# Editing a minibinder against a Rieske domain-containing protein

The target is a Rieske domain-containing protein from Candidatus Azambacteria.

Target sequence: MKYMIKFTPVFKIDDLPPGKRQKVDIGDEEILIANVKGEIYAVSDRCGHMGASLSVGEFVNSEIECPLHGTIFDMQTGKVVTEESRKNYLRKFRKDINELLSVLGVPPVKTKALKTYPVEVKDGVVSVGIEEGDKCEKCDCLPAQAGGK

Starting binder: GMTPEEIIKEVIRLLNEPDKKQLFKRDDEETAEETKNAYRKKTREELLEGARIFIKLYDELKKIDSPVAEMKAGEIRFYAKQILEVLEEIAAQ

Structure prediction before any mutation:
Amino acid sequence: MKYMIKFTPVFKIDDLPPGKRQKVDIGDEEILIANVKGEIYAVSDRCGHMGASLSVGEFVNSEIECPLHGTIFDMQTGKVVTEESRKNYLRKFRKDINELLSVLGVPPVKTKALKTYPVEVKDGVVSVGIEEGDKCEKCDCLPAQAGGK
Amino acid sequence: GMTPEEIIKEVIRLLNEPDKKQLFKRDDEETAEETKNAYRKKTREELLEGARIFIKLYDELKKIDSPVAEMKAGEIRFYAKQILEVLEEIAAQ
């Protein structure tokens, strides 16, 4: 694999106490970072359903609830926990929009798990890793591999 | 050729451009194409009625000053963009 992971420091761990989350932008990546009982996790801030910002949603324990349609994700794994919100108003909106789109023949959008990001905590500093794949022409990181690109 | 009513004034100049994209971003070309394919199976009249409904919903949502209402409006804009593109395809035939 020719992909490299570049870690970018984002804040000190003391700035993100247990039970809190914070959105960060690193280049074009929008990342939601959470402290779950002392462990730091990072996922895409974009809901795997329709791309709403998850940082606006409710965070309880290890779970983040999308504020648009109420899909709940596990911050530790990025996986969907449930698509059925416990909040009546989110369930109603999801139902109403799906009924409208059904009249127009539009199928429900499939919900994808969130992209997860590696995290390093070193000397009290949280850093998030992002793949820099297929940039070998720019970084000269191919001393041994064939120069196919 | 376009009408009706110049395809509801280009779905009201695509829902009052400008795009507030920070809380809702659609960049999923697969979902957009699947949506347009579904629209292509509908009659022109059904699509025009859908567009009018999207316009009404968008107008109601933009009266609400909240991040959630902005996200909902962004979702409506996504579907309205796809319906306009298909209606323009039909008008071009």
């Amino acid at each position: 694999m020719k992909y490299m992971i570049k870690f970018t420091p984002v804040f000190k761990i003391d700035d993100l106490p247990p039970g809190k989350r914070q959105k960060v932008d690193i280049g074009d990546e929008e990342i939601l970072i959470a402290n779950v009982k002392g462990e730091i996790y990072a996922v895409s801030d974009r809901c795997g359903h329709m791309g709403a910002s998850l940082s606006v949603g409710e965070f309880v324990n290890s779970e983040i609830e999308c504020p648009l349609h109420g899909t709940i994700f596990d911050m530790q794994t990025g996986k969907v926990v449930t698509e059925e919100s416990r909040k009546n108003y989110l369930r109603k909106f999801r139902k109403d929009i799906n009924e409208l789109l059904s009249v127009l023949g539009v199928p429900p959008v499939k919900t994808k798990a969130l992209k997860t990001y590696p995290v390093e905590v070193k000397d009290g500093v949280v850093s998030v890793g992002i793949e820099e794949g297929d940039k070998c022409e720019k970084c000269d990181c191919l001393p041994a591999q064939a120069g196919g690109k | 050729g376009m009408t009706p009513e110049e395809i509801i004034k280009e779905v009201i100049r695509l829902l009052n451009e400008p795009d507030k994209k920070q809380l809702f971003k659609r960049d999923d070309e697969e979902t957009a194409e699947e949506t347009k394919n579904a629209y292509r199976k509908k009659t022109r009249e059904e699509l025009l009625e859908g567009a009018r409904i999207f316009i009404k919903l968008y107008d109601e949502l933009k009266k609400i000053d909240s991040p959630v209402a902005e996200m909902k409006a962004g979702e409506i804009r996504f579907y309205a963009k796809q319906i306009l593109e298909v209606l323009e395809e039909i008008a071009a035939q």

Every structure here, and every gain, loss or tie, is computed rather than measured.

## E30R and K42P

Do these edits strengthen, weaken or preserve binding?

Prediction: They weaken it greatly.

Binder E30, in helix 2, only grazes target K112, while loop residue K42 hydrogen-bonds to the target's V103 backbone and rests against L104. The variant cannot be placed reliably on the target. Proline may distort the loop, but neither edit is tested alone.

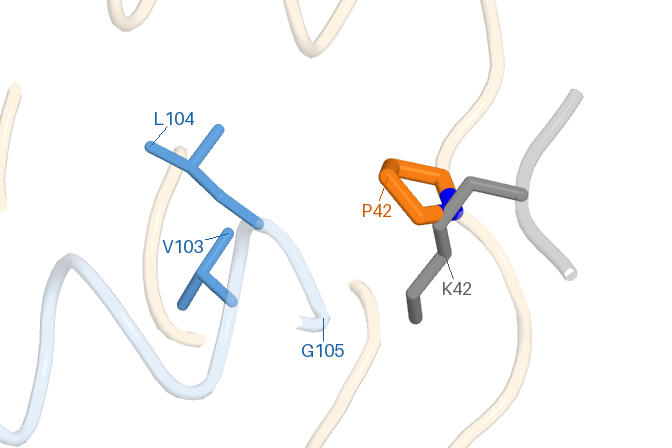
K42P beside target V103, L104 and G105, with the old side chain gray, the new one orange and target residues blue. Only one of the repeated predictions is pictured each time, with dashes for its possible hydrogen bonds; some don't hold up in repeat predictions, and the text doesn't count them.

## T35V

Would the binder bind better or worse after T35V?

Prediction: Better.

Both residues meet target V106 from helix 2. Valine swaps threonine's hydroxyl for a methyl, which probably suits this nonpolar neighbor. Binder L57 and E60 also gain contact with target F93, though T31 loses target V109. This variant becomes the working design.

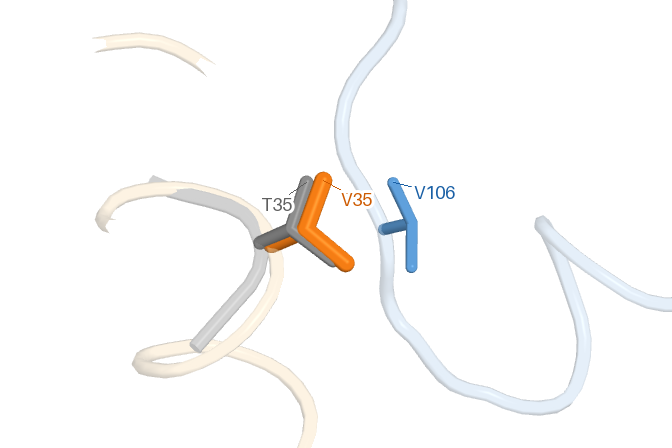
T35V beside target V106.

## Q22Y and Y79V

Would this variant be preferred over the working design?

Prediction: No, the working design binds far better.

Binder loop position 22 keeps its backbone hydrogen bond to target R46. In helix 4, Y79 spans target M50 and L101, but valine reaches only L101. The shorter side chain may leave a gap, although Q22Y could also contribute.

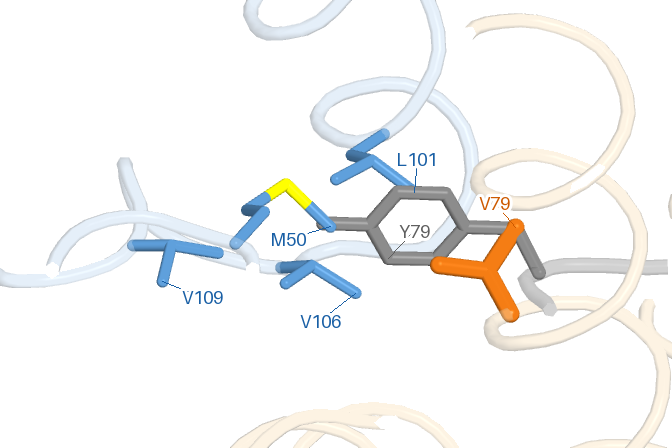
Y79V with target M50, L101, V106 and V109.

## F54K

What is the likely effect of F54K on binding?

Prediction: A large loss.

From helix 3, F54 lies against target L100 and L104. Lysine finds no lasting partner, and binder V35, A38 and Y39 all lose target V106. A charged side chain seems a poor substitute for a ring beside these leucines.

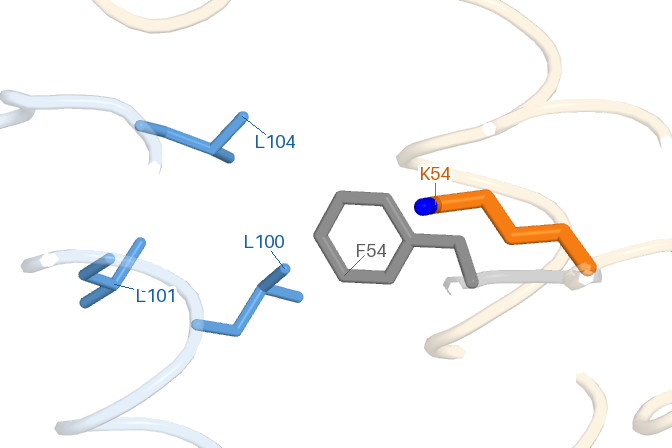
F54K with target L100, L101 and L104.

## T31Y

Would the binder hold the target more or less tightly after T31Y?

Prediction: Neither, it should be similar.

Threonine in helix 2 just brushes target V109. Tyrosine contacts V109 and M50 and hydrogen-bonds to the P107 backbone. Binder A38 loses target V106, perhaps offsetting the gain. T31 stays.

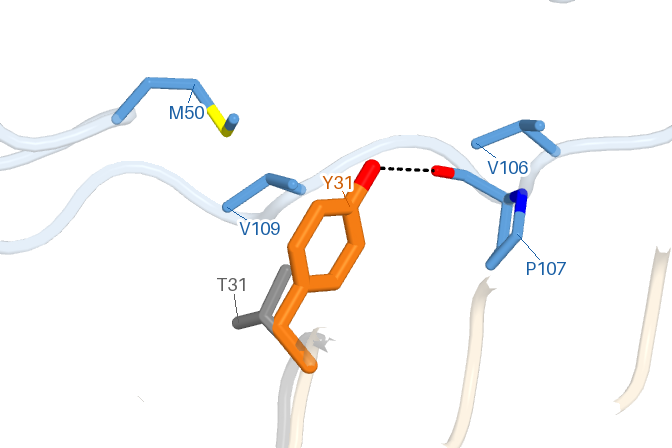
T31Y with target M50, V106, P107 and V109.

## K42F and F78V

Does this pair beat the working design?

Prediction: No, it binds much worse.

The edits replace binder K42, with its hydrogen bond to target V103, and shrink the helix 4 ring touching target M50. No dependable binding arrangement emerges. Both K42 replacements fare badly, but each has a companion edit, so the lysine's importance remains uncertain.

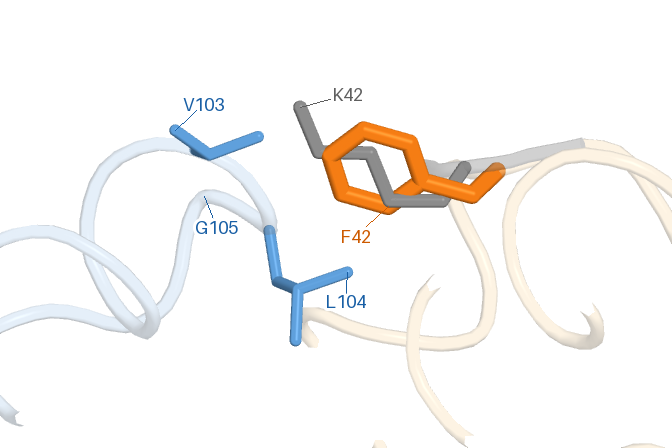
K42F beside target V103, L104 and G105.

## E46F

Does E46F strengthen, weaken or preserve binding?

Prediction: It weakens it sharply.

Binder E46, in helix 3, hardly reaches target L104. With phenylalanine there, the model finds no convincing placement for the binder. So faint an original contact does not explain the loss.

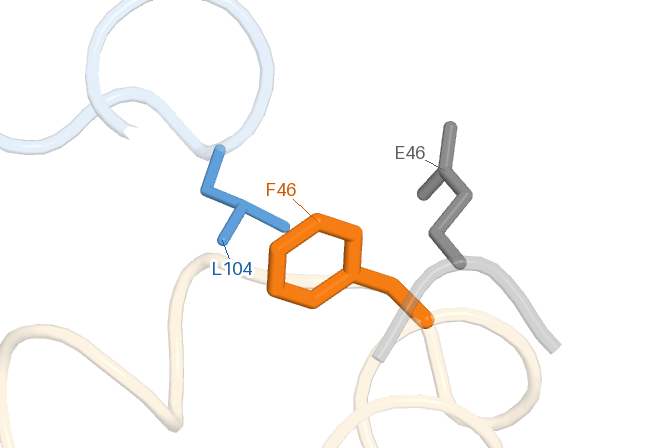
E46F near target L104, with the variant laid onto the earlier design's pose.

## L23K

Would binding be better or worse with L23K?

Prediction: Much worse, apparently.

This binder loop position keeps its backbone hydrogen bonds to target R46 and S53, but lysine loses leucine's contact with V56. Binder L57 and E60 also leave target F93. The side chain evidently matters too, perhaps because a positive charge sits poorly near V56 and R46.

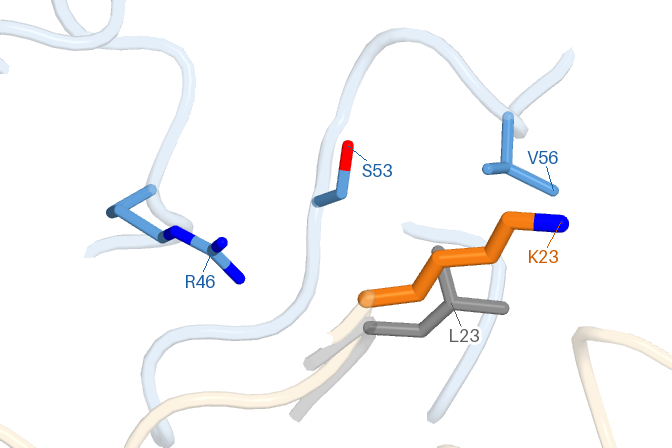
L23K with target R46, S53 and V56.

## R26F and K72T

Is this variant preferred for engaging the target?

Prediction: Yes, it binds better.

At binder loop position 26, phenylalanine keeps arginine's contact with target M50 but gives up a hydrogen bond to the H49 backbone. In helix 4, K72 hydrogen-bonds to the backbones of target L68 and Y89, whereas threonine only skims the surface.

Binder E75 gains a salt bridge to target R94, and T31 regains target V109. Removing positive charge near R94 may help, as may a ring against methionine, but the edits cannot be credited separately. Both join the working design.

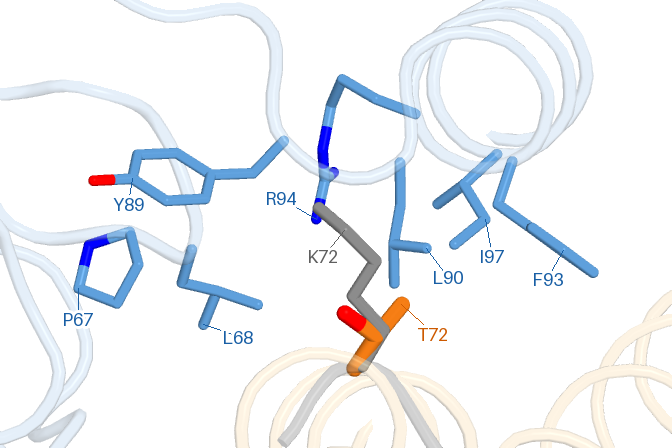
K72T with target residues including L68, Y89, L90, R94 and I97.

## T31M

What does T31M do to binding, by best estimate?

Prediction: It preserves it.

Methionine keeps threonine's contact with target V109 and adds P107, while binder A38 loses target V106. As with tyrosine, a longer reach brings no net benefit, so T31 remains.

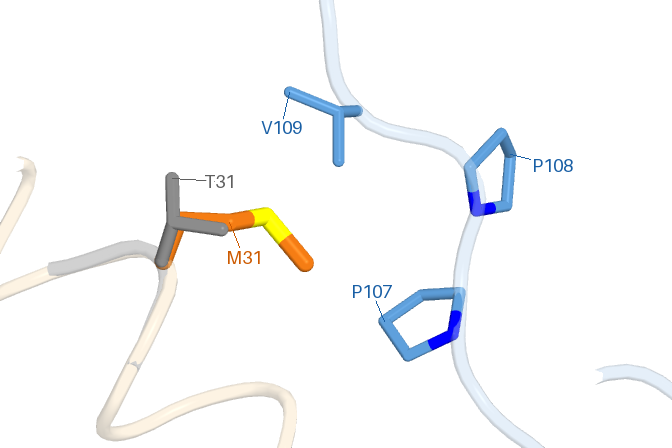
T31M with target P107, P108 and V109.

## D28Q and I76V

Better or worse binding after these edits?

Prediction: Neither, it stays about level.

In the binder's loop, glutamine turns aspartate's glancing contact with target K112 into a hydrogen bond, though it gives up the complementary charge. In helix 4, valine touches target I97 as isoleucine does. Neither edit is kept.

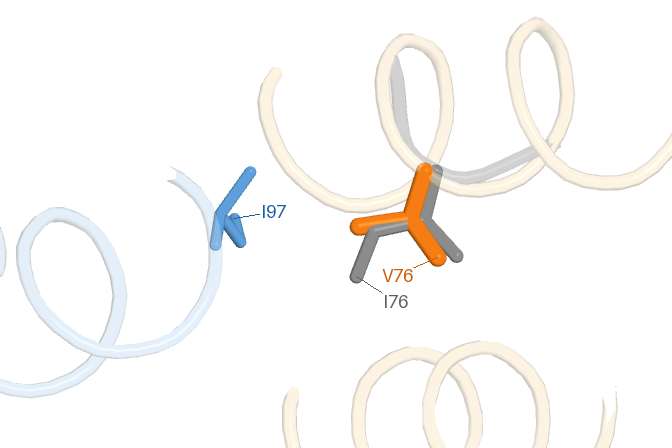
I76V beside target I97.

## F26Y

Would F26Y be favored over the working design?

Prediction: No, neither binds better.

Both rings rest on target M50, and tyrosine's hydroxyl adds no new interaction, which likely explains the tie. F26 stays.

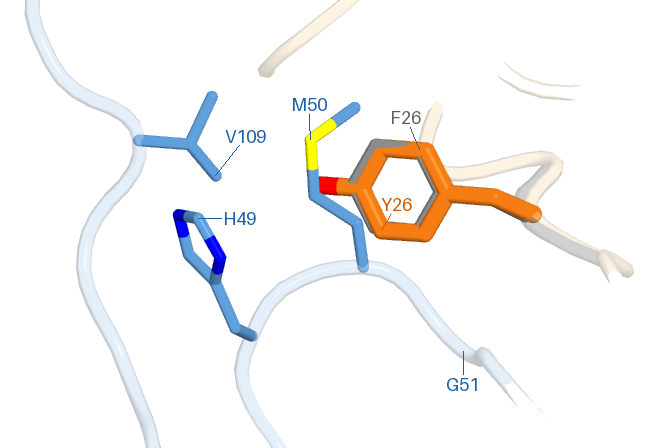
F26Y with target H49, M50, G51 and V109.

## Y79W

Does Y79W strengthen, weaken or preserve binding?

Prediction: It preserves it.

Tryptophan retains the contacts with target M50 and L101 and extends to V106, which binder A38 loses. Together with the earlier valine variant, this suggests the site suits a large aromatic residue. The working design keeps Y79.

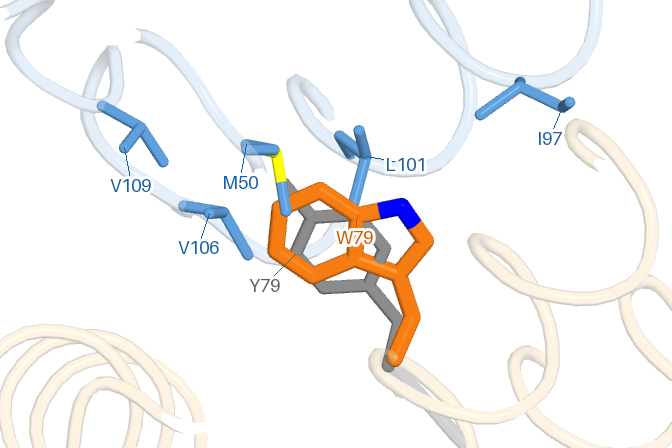
Y79W with target M50, I97, L101, V106 and V109.

## F26S and M71F

Would the binder bind better or worse with this pair?

Prediction: Far worse.

Serine scarcely reaches target M50, and neighboring binder K25 loses its backbone hydrogen bond to target G51. In helix 4, phenylalanine meets the same target residues as M71: A52, V56, P67 and L68. The loop may have loosened, though a poor fit for the rigid ring at 71 is also possible.

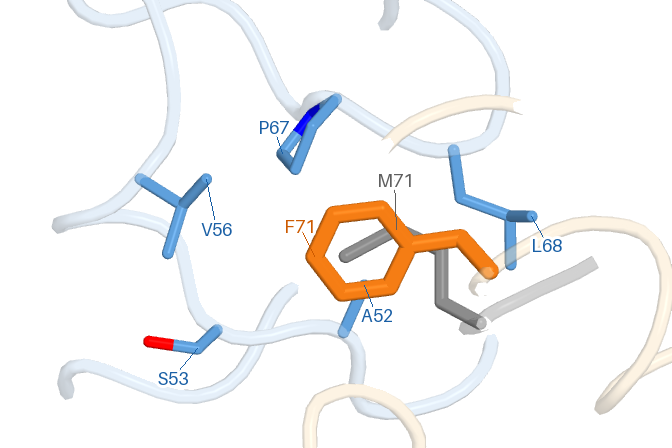
M71F with target A52, S53, V56, P67 and L68.

## G50F and I83W

Does this variant outdo the working design?

Prediction: No, they bind about equally.

Binder G50, in helix 3, only grazes target L100 and L104; phenylalanine settles against both, plus V103. In helix 4, tryptophan loses I83's faint touch on L104. Binder Y39 and Y79 lose target V106 and M50 respectively, so contacts seem traded rather than added. Both edits are dropped.

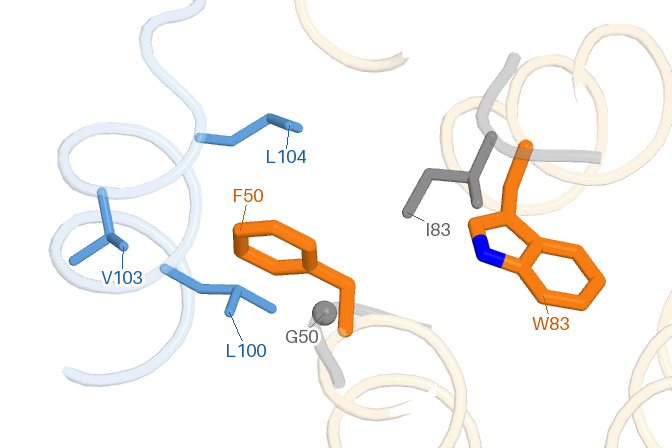
G50F and I83W with target L100, V103 and L104.

## E60G and L61F

How should these edits affect binding?

Prediction: They leave it much the same.

Binder E60 and L61 both touch target F93 from helix 3. Glycine loses that contact and phenylalanine keeps it. Binder L57 and I64 also leave F93 as V68 arrives, suggesting this ring accepts different nonpolar partners. The working design is unchanged.

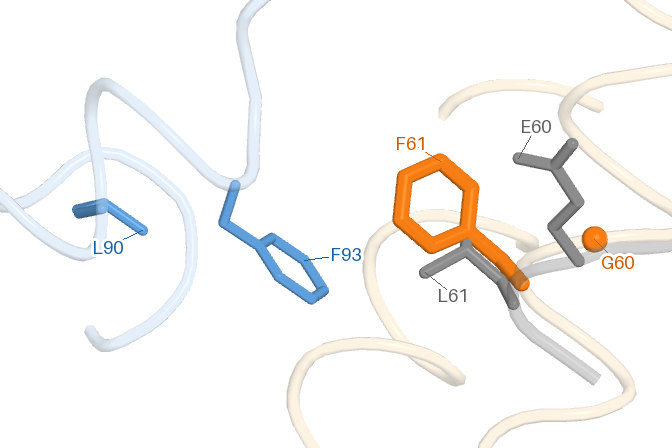
L61F and E60G with target L90 and F93.

## I76M

Is binding better or worse after I76M?

Prediction: Neither, it should be similar.

Methionine contacts target I97, just as isoleucine and valine do. This spot appears to accept several nonpolar shapes, and I76 stays.

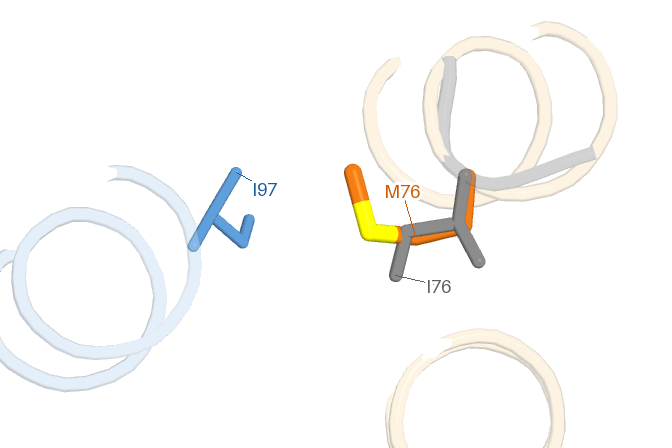
I76M beside target I97.

## The final design

The best design carries T35V, R26F and K72T. It is predicted to bind far better than the start, with a confidently modelled interface.

Final binder: GMTPEEIIKEVIRLLNEPDKKQLFKFDDEETAEEVKNAYRKKTREELLEGARIFIKLYDELKKIDSPVAEMTAGEIRFYAKQILEVLEEIAAQ

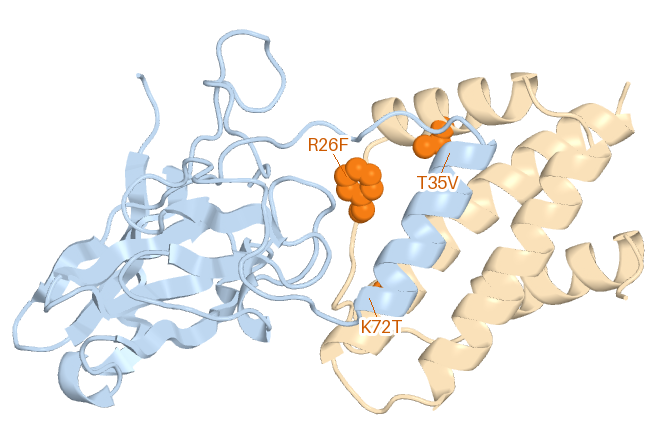
The final complex, with the target pale blue, the binder pale orange and side chains that differ from the start as orange spheres.

## What this target wants

The predictions favor broad nonpolar coverage. Binder F54 belongs against target L100 and L104, valine at 35 against V106, and a large aromatic at 79 across M50 and L101. Binder F24, F78 and phenylalanine or tyrosine at 26 also cover target M50. Binder M71 sits by target P67 and L68, while positions 57 to 64 surround F93.

Polar contacts frame this surface. The backbone of binder residues 22 to 25 hydrogen-bonds to target R46, G51 and S53. Binder K25 pairs with target E30, K42 with the V103 backbone, and E75 with H69 and R94, the last contact appearing with the R26F and K72T pair.

The predictions argue against lysine at binder 23 or 54 and phenylalanine at 46. Less certainly, since these edits come in pairs, they discourage replacing K42 or shrinking 26, 78 or 79. Positions 31 and 76 tolerate change, but extra contacts alone bring no reliable gain in predicted binding.